Side-chain swaps in a nanobody against a Rhodospirillales STAS domain-containing protein

The target, a STAS domain-containing protein from Rhodospirillales: MDYAFTTIEGCDGILLSGRCTYEDGTRFHDMLRDWDFAASPKVPIDLRFVTFIDSAAIGMMFILANRCREAGGHIIASGAAPHILRALRRAALDRYMEFR

The starting nanobody, numbered sequentially along its chain: QVQLQESGGGLVQAGGSLRLSCAASGSILRIATAGWYRQAPGKEREFVAAIDSGGDTNYADSVKGRFTISRDNAKNTVYLQMNSLKPEDTAVYYCAVVVSGRRSELYWGQGTQVTVSS

Structure prediction before any mutation:
Amino acid sequence: MDYAFTTIEGCDGILLSGRCTYEDGTRFHDMLRDWDFAASPKVPIDLRFVTFIDSAAIGMMFILANRCREAGGHIIASGAAPHILRALRRAALDRYMEFR
Amino acid sequence: QVQLQESGGGLVQAGGSLRLSCAASGSILRIATAGWYRQAPGKEREFVAAIDSGGDTNYADSVKGRFTISRDNAKNTVYLQMNSLKPEDTAVYYCAVVVSGRRSELYWGQGTQVTVSS
């Protein structure tokens, strides 16, 4: 998994890319440490470059959503490929973030 | 700074082939994930193909079996081989590259037009 902080629709947001798996725990924690949840409560996330996601990485996405919620904000995730979106919806992640 | 230079677009008859190239240049580069997106007139930009640092690929269903993404790490170049082209493949094709670092950085190409005539 790689992540980049970039502008999405005029807001600071996050691009995720590559294979998001159980092996990415350290990189995910680095991302959460470096993101300022208080300054940007609305968090756009670009999923267009995610090629694979496992259940552990979906769990990490729940952690991200909870951190945004604690700061009074929310996530807008966009661009997921159909098979990625199905995995995320099957895990009920759409109850914790908006998918576009 | 990283710059992307796209090439290989143009006009082709249905059933024909084109090969798009996206050359990355700049500082020492480690391309993590690269891909191609396309945007037809009046439509949203859609995913076409991606290739990760391990060489694993993913394709949109509409291009699977006809398009092949590849990369040449020595040249920092990403390719899209487009075979059996259809008029519905007509679009501006955009290269996108994630460059590895402590924080990865995303770069987009300016796009190259592909037009498939019937």

Every structure and outcome here is a computer's prediction, and none has been measured in a lab.

Relative to the starting design, is the D56->R variant a tighter or a looser binder?

Result: Looser, as predicted. D56, in the binder's CDR2, forms a salt bridge with R19 in a target loop. Arginine replaces that attraction with a meeting of positive charges, which probably explains why the variant cannot be placed reliably on the target. The starting design remains the parent, the best so far, on which each step builds.

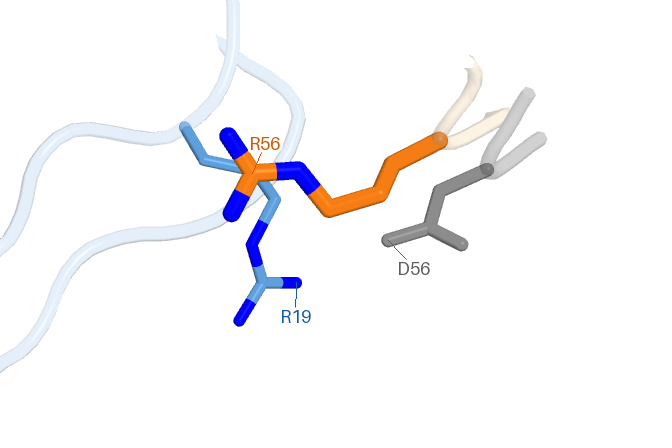
D56->R beside target R19, with the old side chain gray, the new one orange and target residues blue. In every panel, a dashed line is a polar contact in that particular model; the text goes by what most predictions agree on, which may be fewer bonds.

Briefly: T33->N/D52->S and binding?

Result: The pair is predicted to impair it severely. In the parent, CDR1's T33 rests against target S17 and F49, while CDR2's D52 grazes target R19 and T51. The variant has no dependable bound structure. Losing threonine's methyl beside an aromatic ring could matter, as could losing a negative charge near R19, but the effects cannot be separated. Neither swap is kept.

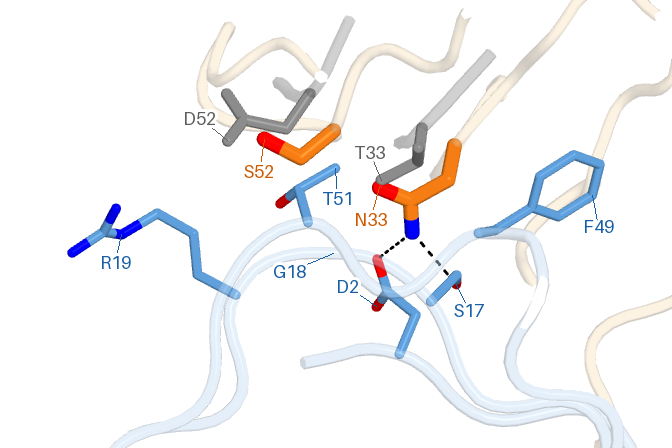
T33->N/D52->S with target S17, R19, F49 and T51.

What does G35->Y mean for binding to the target?

Result: Greatly reduced binding is predicted. G35 of CDR1 just brushes target F49, and with tyrosine there no convincing complex emerges. Glycine has no side chain, so it likely leaves room that the target's ring needs and a tyrosine would fill. The parent stands.

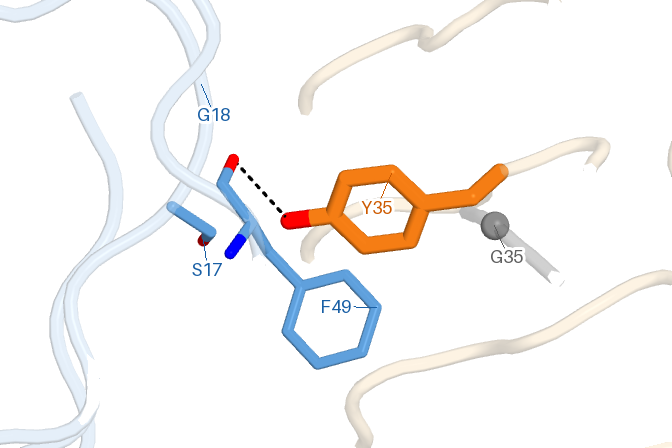
G35->Y with target S17, G18 and F49.

Is R102->Y/L106->A tighter or looser than the parent?

Result: Looser, by the model's estimate. Both residues belong to CDR3 and make only glancing contact in the parent, R102 with target Y3 and L106 with target A4 and L15. The variant's placement is uncertain. It gives up a positive charge and a hydrophobic side chain together, so either could be responsible, and both swaps are dropped.

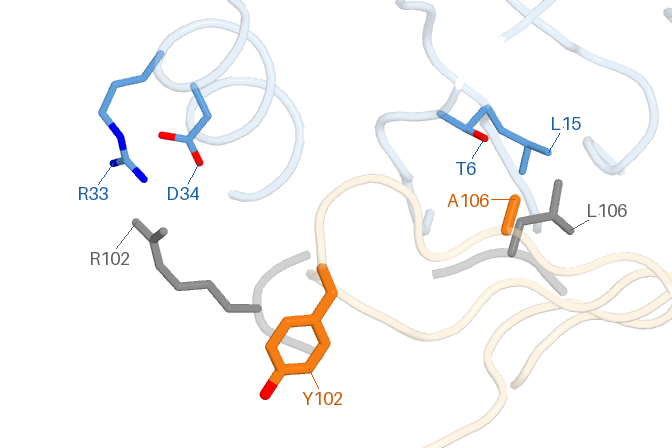
R102->Y/L106->A with target T6, L15, R33 and D34.

In short, what does A96->L do to binding?

Result: It improves predicted binding. A96, at the base of CDR3, already lies against target F49, and leucine keeps that contact with a larger hydrophobic surface. Elsewhere, binder V98 now meets F49, binder L106 settles onto target A4, and binder N58 hydrogen-bonds to the backbone of target R48. A fuller pocket around the ring seems to seat the whole nanobody better. L96 is carried forward.

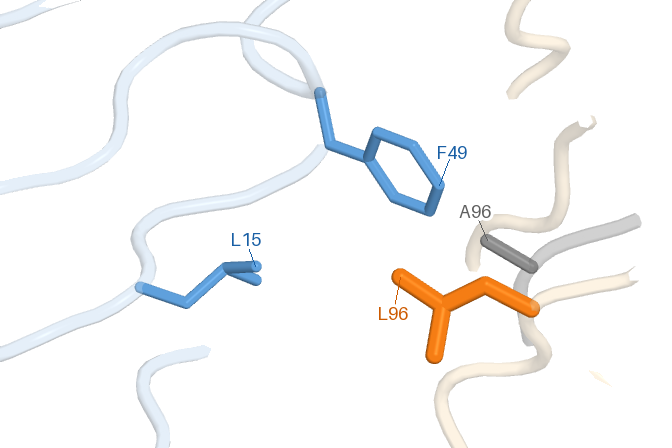
A96->L with target L15 and F49.

How would you summarise the binding consequence of N58->R?

Result: Sharply reduced binding is expected. In the parent, CDR2's N58 hydrogen-bonds to the backbone of target R48 and V50. Arginine keeps the R48 bond, trades V50 for the backbone of target G79, and lies against R48 and target A81.

Meanwhile binder S104 gains packing against target D2 but loses its backbone bond to target Y3. Binder V98 leaves target F49, and binder R102 loses a salt bridge to target D34. The long side chain may shift the nanobody, gaining local contacts at CDR3's expense. N58 stays.

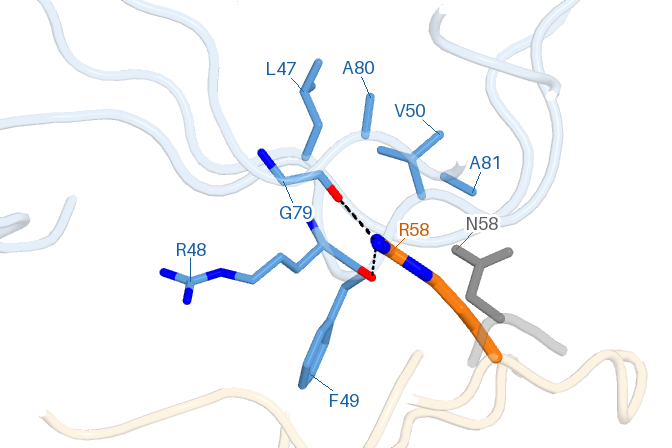
N58->R with target R48, V50, G79 and A81.

Compared with the parent, does A34->M bind more tightly or more loosely?

Result: More tightly, in the prediction. This CDR1 position only skims target F49, whether it holds alanine or methionine. Binder V98 gains contact with target D2, while binder T33 loses its packing on target S17. Direct contacts do not explain the gain, though methionine may adjust the nanobody's internal packing. M34 joins the parent.

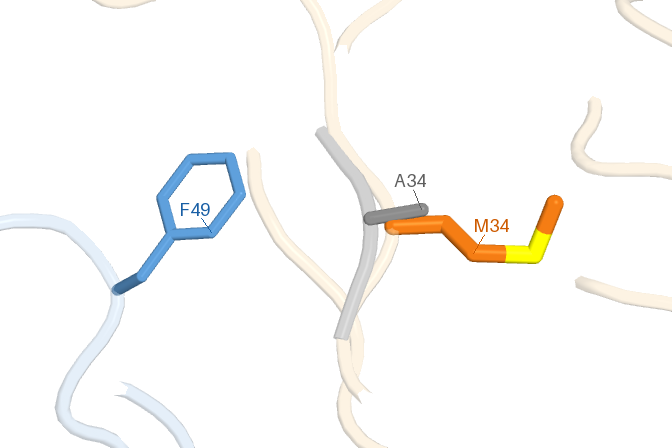
A34->M near target F49.

Briefly: G54->S and binding?

Result: Essentially no predicted effect. G54 in CDR2 has no lasting contact with the target, and serine only grazes target R19. A small polar group at the rim apparently adds little and disturbs little. The parent keeps its glycine.

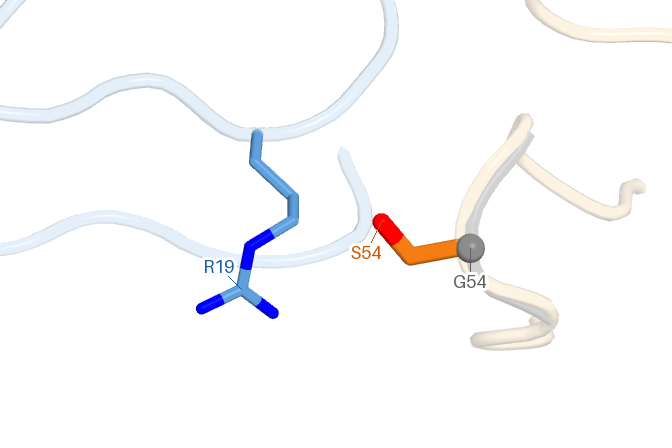
G54->S near target R19.

What is the consequence of S53->T/S100->R for binding?

Result: Enhanced binding is predicted. CDR2's position 53 makes no sustained target contact with either residue. In CDR3, S100 hydrogen-bonds to D2 on a target strand. Arginine instead lies along D2, forms a salt bridge with it and hydrogen-bonds to the backbone of target M1, although it also approaches the positive R27 of the target. The charge pair is a plausible source of the gain, but neither swap is tested alone. Both are carried forward.

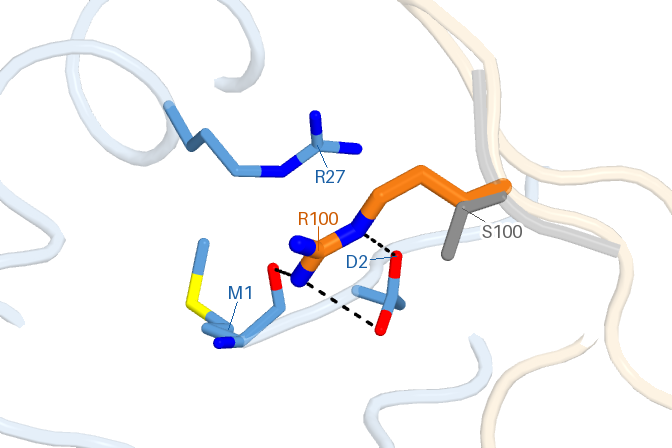
S100->R with target M1, D2 and R27.

Against this parent, is T57->L/R102->F tighter or looser?

Result: Far looser, as modelled. CDR2's T57 only brushes target T51, and leucine loses even that. CDR3's R102 by now engages a target helix, packing against D30, forming salt bridges with D30 and D34, and hydrogen-bonding through backbone to R27, despite the like charge of nearby R33. Phenylalanine merely grazes target Y3 and R33. Losing the match to the acidic patch is the likelier cause, though L57 may contribute. Neither swap is kept.

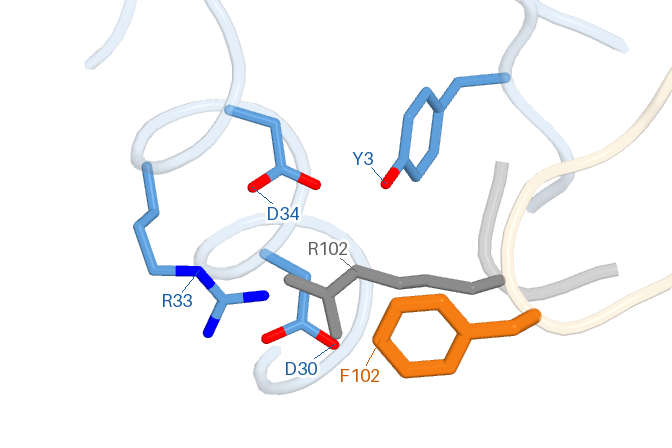
R102->F with target Y3, D30, R33 and D34.

How does L96->S/R100->Q affect binding?

Result: It is predicted to impair it heavily, and no reliable bound arrangement is found. Within CDR3, small polar serine replaces the leucine that covers target F49, and neutral glutamine cannot reproduce arginine's salt bridge to target D2. Either loss could hurt, and this step cannot apportion them. The parent is unchanged.

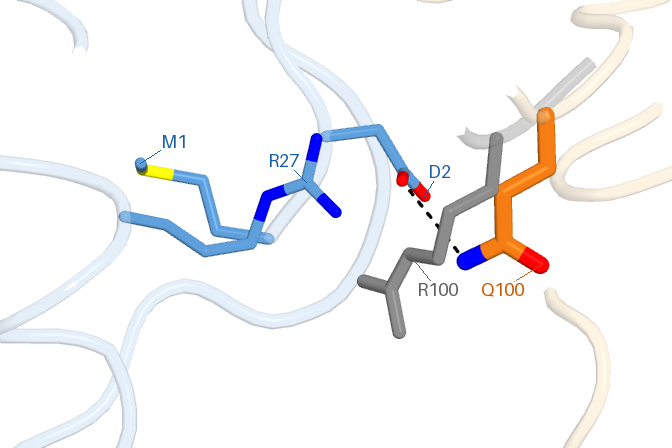
R100->Q with target M1, D2 and R27.

What follows for binding from S104->L?

Result: Much weaker predicted binding. S104 in CDR3 hydrogen-bonds to target D2 and pairs backbone to backbone with target Y3, much as neighbouring strands do. With leucine, the model cannot settle on a complex. The swap removes a hydroxyl and adds bulk where the chains run close together, and either might upset the pairing. S104 stays.

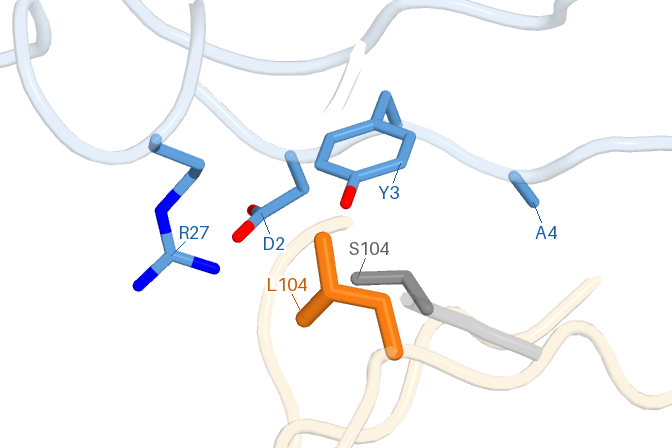
S104->L with target D2, Y3, A4 and R27.

Is the D52->N variant tighter or looser than the parent?

Result: Much looser, according to the prediction. CDR2's D52 now lies against target T51 and hydrogen-bonds to it. Asparagine is nearly the same size, yet gives no trustworthy placement. This suggests that the carboxylate matters, as a hydrogen-bond acceptor or as a negative charge near target R19, which would also fit the earlier step containing D52->S. D52 is retained.

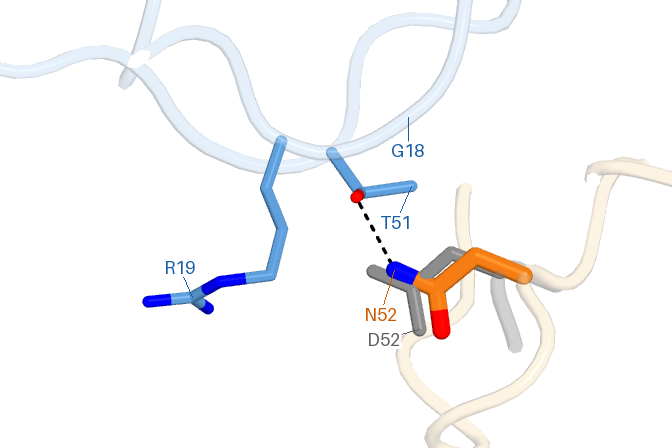
D52->N with target G18, R19 and T51.

Briefly: A32->G and binding?

Result: The swap improves it, as computed. A32 in CDR1 lightly touches target D2, while glycine has no regular target contact. Binder R100 also loses its bond to the backbone of target M1, and binder S104 its bond to D2. These losses do not account for the gain; perhaps glycine lets the loop relax. G32 enters the parent.

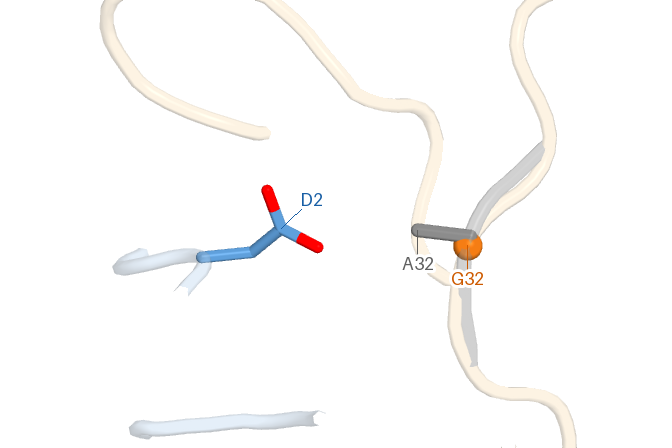
A32->G near target D2.

How does binding respond to M34->F?

Result: It is predicted to fall steeply. Phenylalanine at this CDR1 position only skims target F49, just as methionine does, so the contacts offer no explanation. Since methionine outperforms both alanine and phenylalanine, the site may suit a side chain that fills space yet can bend to fit. M34 stays.

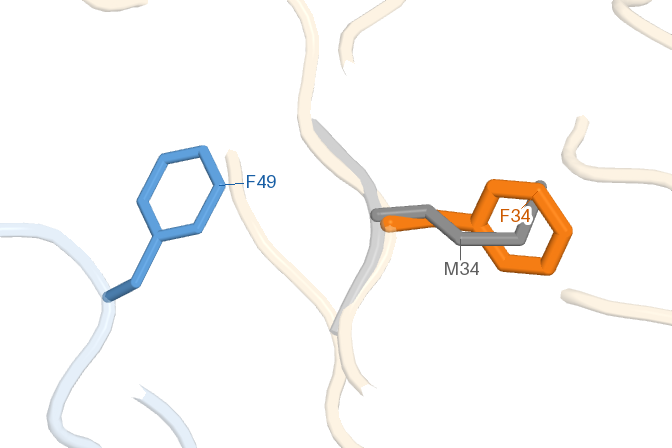
M34->F near target F49.

Relative to the parent that now carries G32, is S104->L tighter or looser?

Result: Far looser again in the prediction, with no credible bound structure. In this parent, CDR3's S104 has no hydrogen bond to target D2 but still pairs with the backbone of target Y3. Losing the D2 bond therefore cannot be the whole reason leucine fares poorly, and crowding of the backbone pairing looks more likely. Serine is kept.

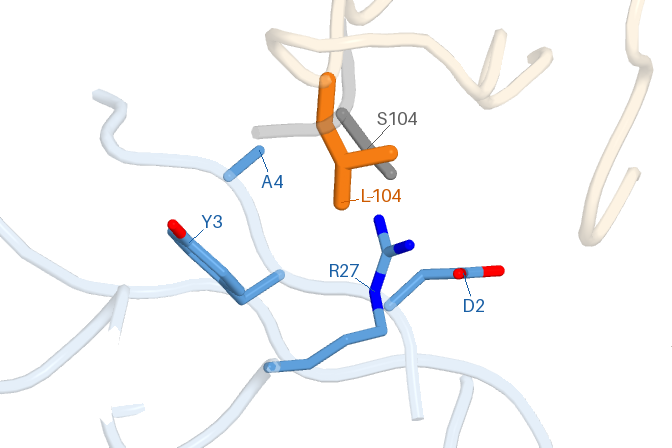
S104->L with target D2, Y3, A4 and R27.

In short, what does L96->A do to binding?

Result: It greatly impairs predicted binding. Alanine at the base of CDR3 still meets target F49, but other contacts go: binder N58's bond to the backbone of target R48, binder G101's backbone bond to target R27, and binder L106's packing on target A4. The N58 and L106 contacts are ones that arrived with leucine, supporting the idea that its bulk positions the wider interface. L96 remains.

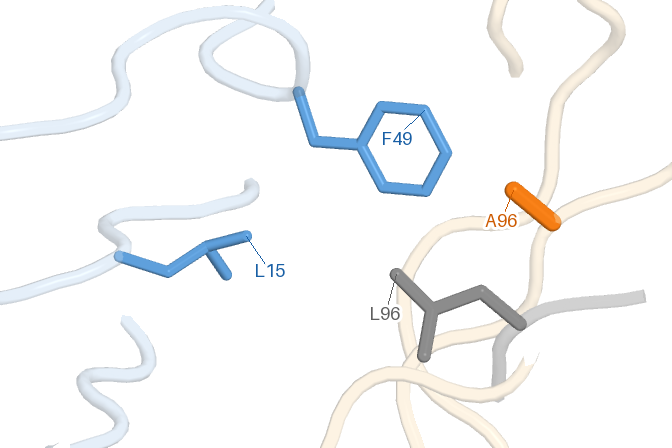
L96->A with target L15 and F49.

The best design overall carries A32->G/A34->M/S53->T/A96->L/S100->R. It is predicted to bind far better than the start, and its interface is modelled with confidence.

Its sequence: QVQLQESGGGLVQAGGSLRLSCAASGSILRIGTMGWYRQAPGKEREFVAAIDTGGDTNYADSVKGRFTISRDNAKNTVYLQMNSLKPEDTAVYYCLVVVRGRRSELYWGQGTQVTVSS

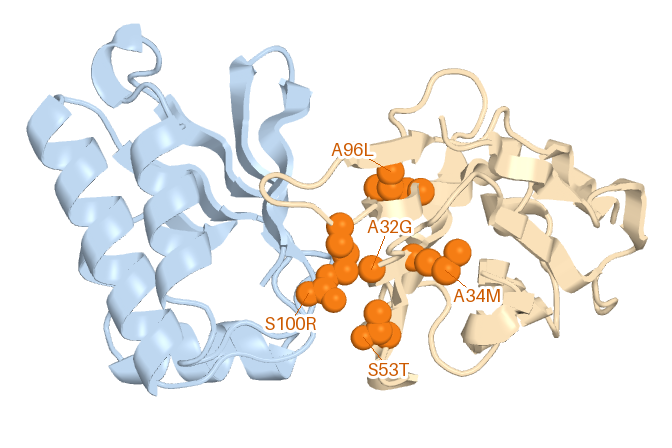
The whole final complex, with the target pale blue, the binder pale orange and side chains that differ from the start as orange spheres.

What does this target want from a binder?

The predictions favor a snug, largely hydrophobic pocket for target F49, lined by binder T33, Y37, F47, A50, L96 and V98. Leucine does better than alanine at 96, while glycine at 35 appears to leave necessary room.

In CDR2, they favor acidic side chains and a compact amide: D56 pairs with target R19, D52 bonds to target T51, and N58 bonds to the backbone of target R48 and V50. In CDR3, they favor positive charge, with R100 facing target D2 and R102 facing target D30 and D34, although swaps at both positions are only tested alongside others. A small S104 suits the backbone pairing with target Y3, flanked by binder R103 on target Y3 and F5 and binder L106 on target A4, T6 and L15. With little or no direct contact, glycine at 32 and methionine at 34 are also preferred.

The predictions argue against arginine at binder positions 56 and 58, neutralising D52, shrinking L96, aromatic rings at 34 or 35, and leucine at 104.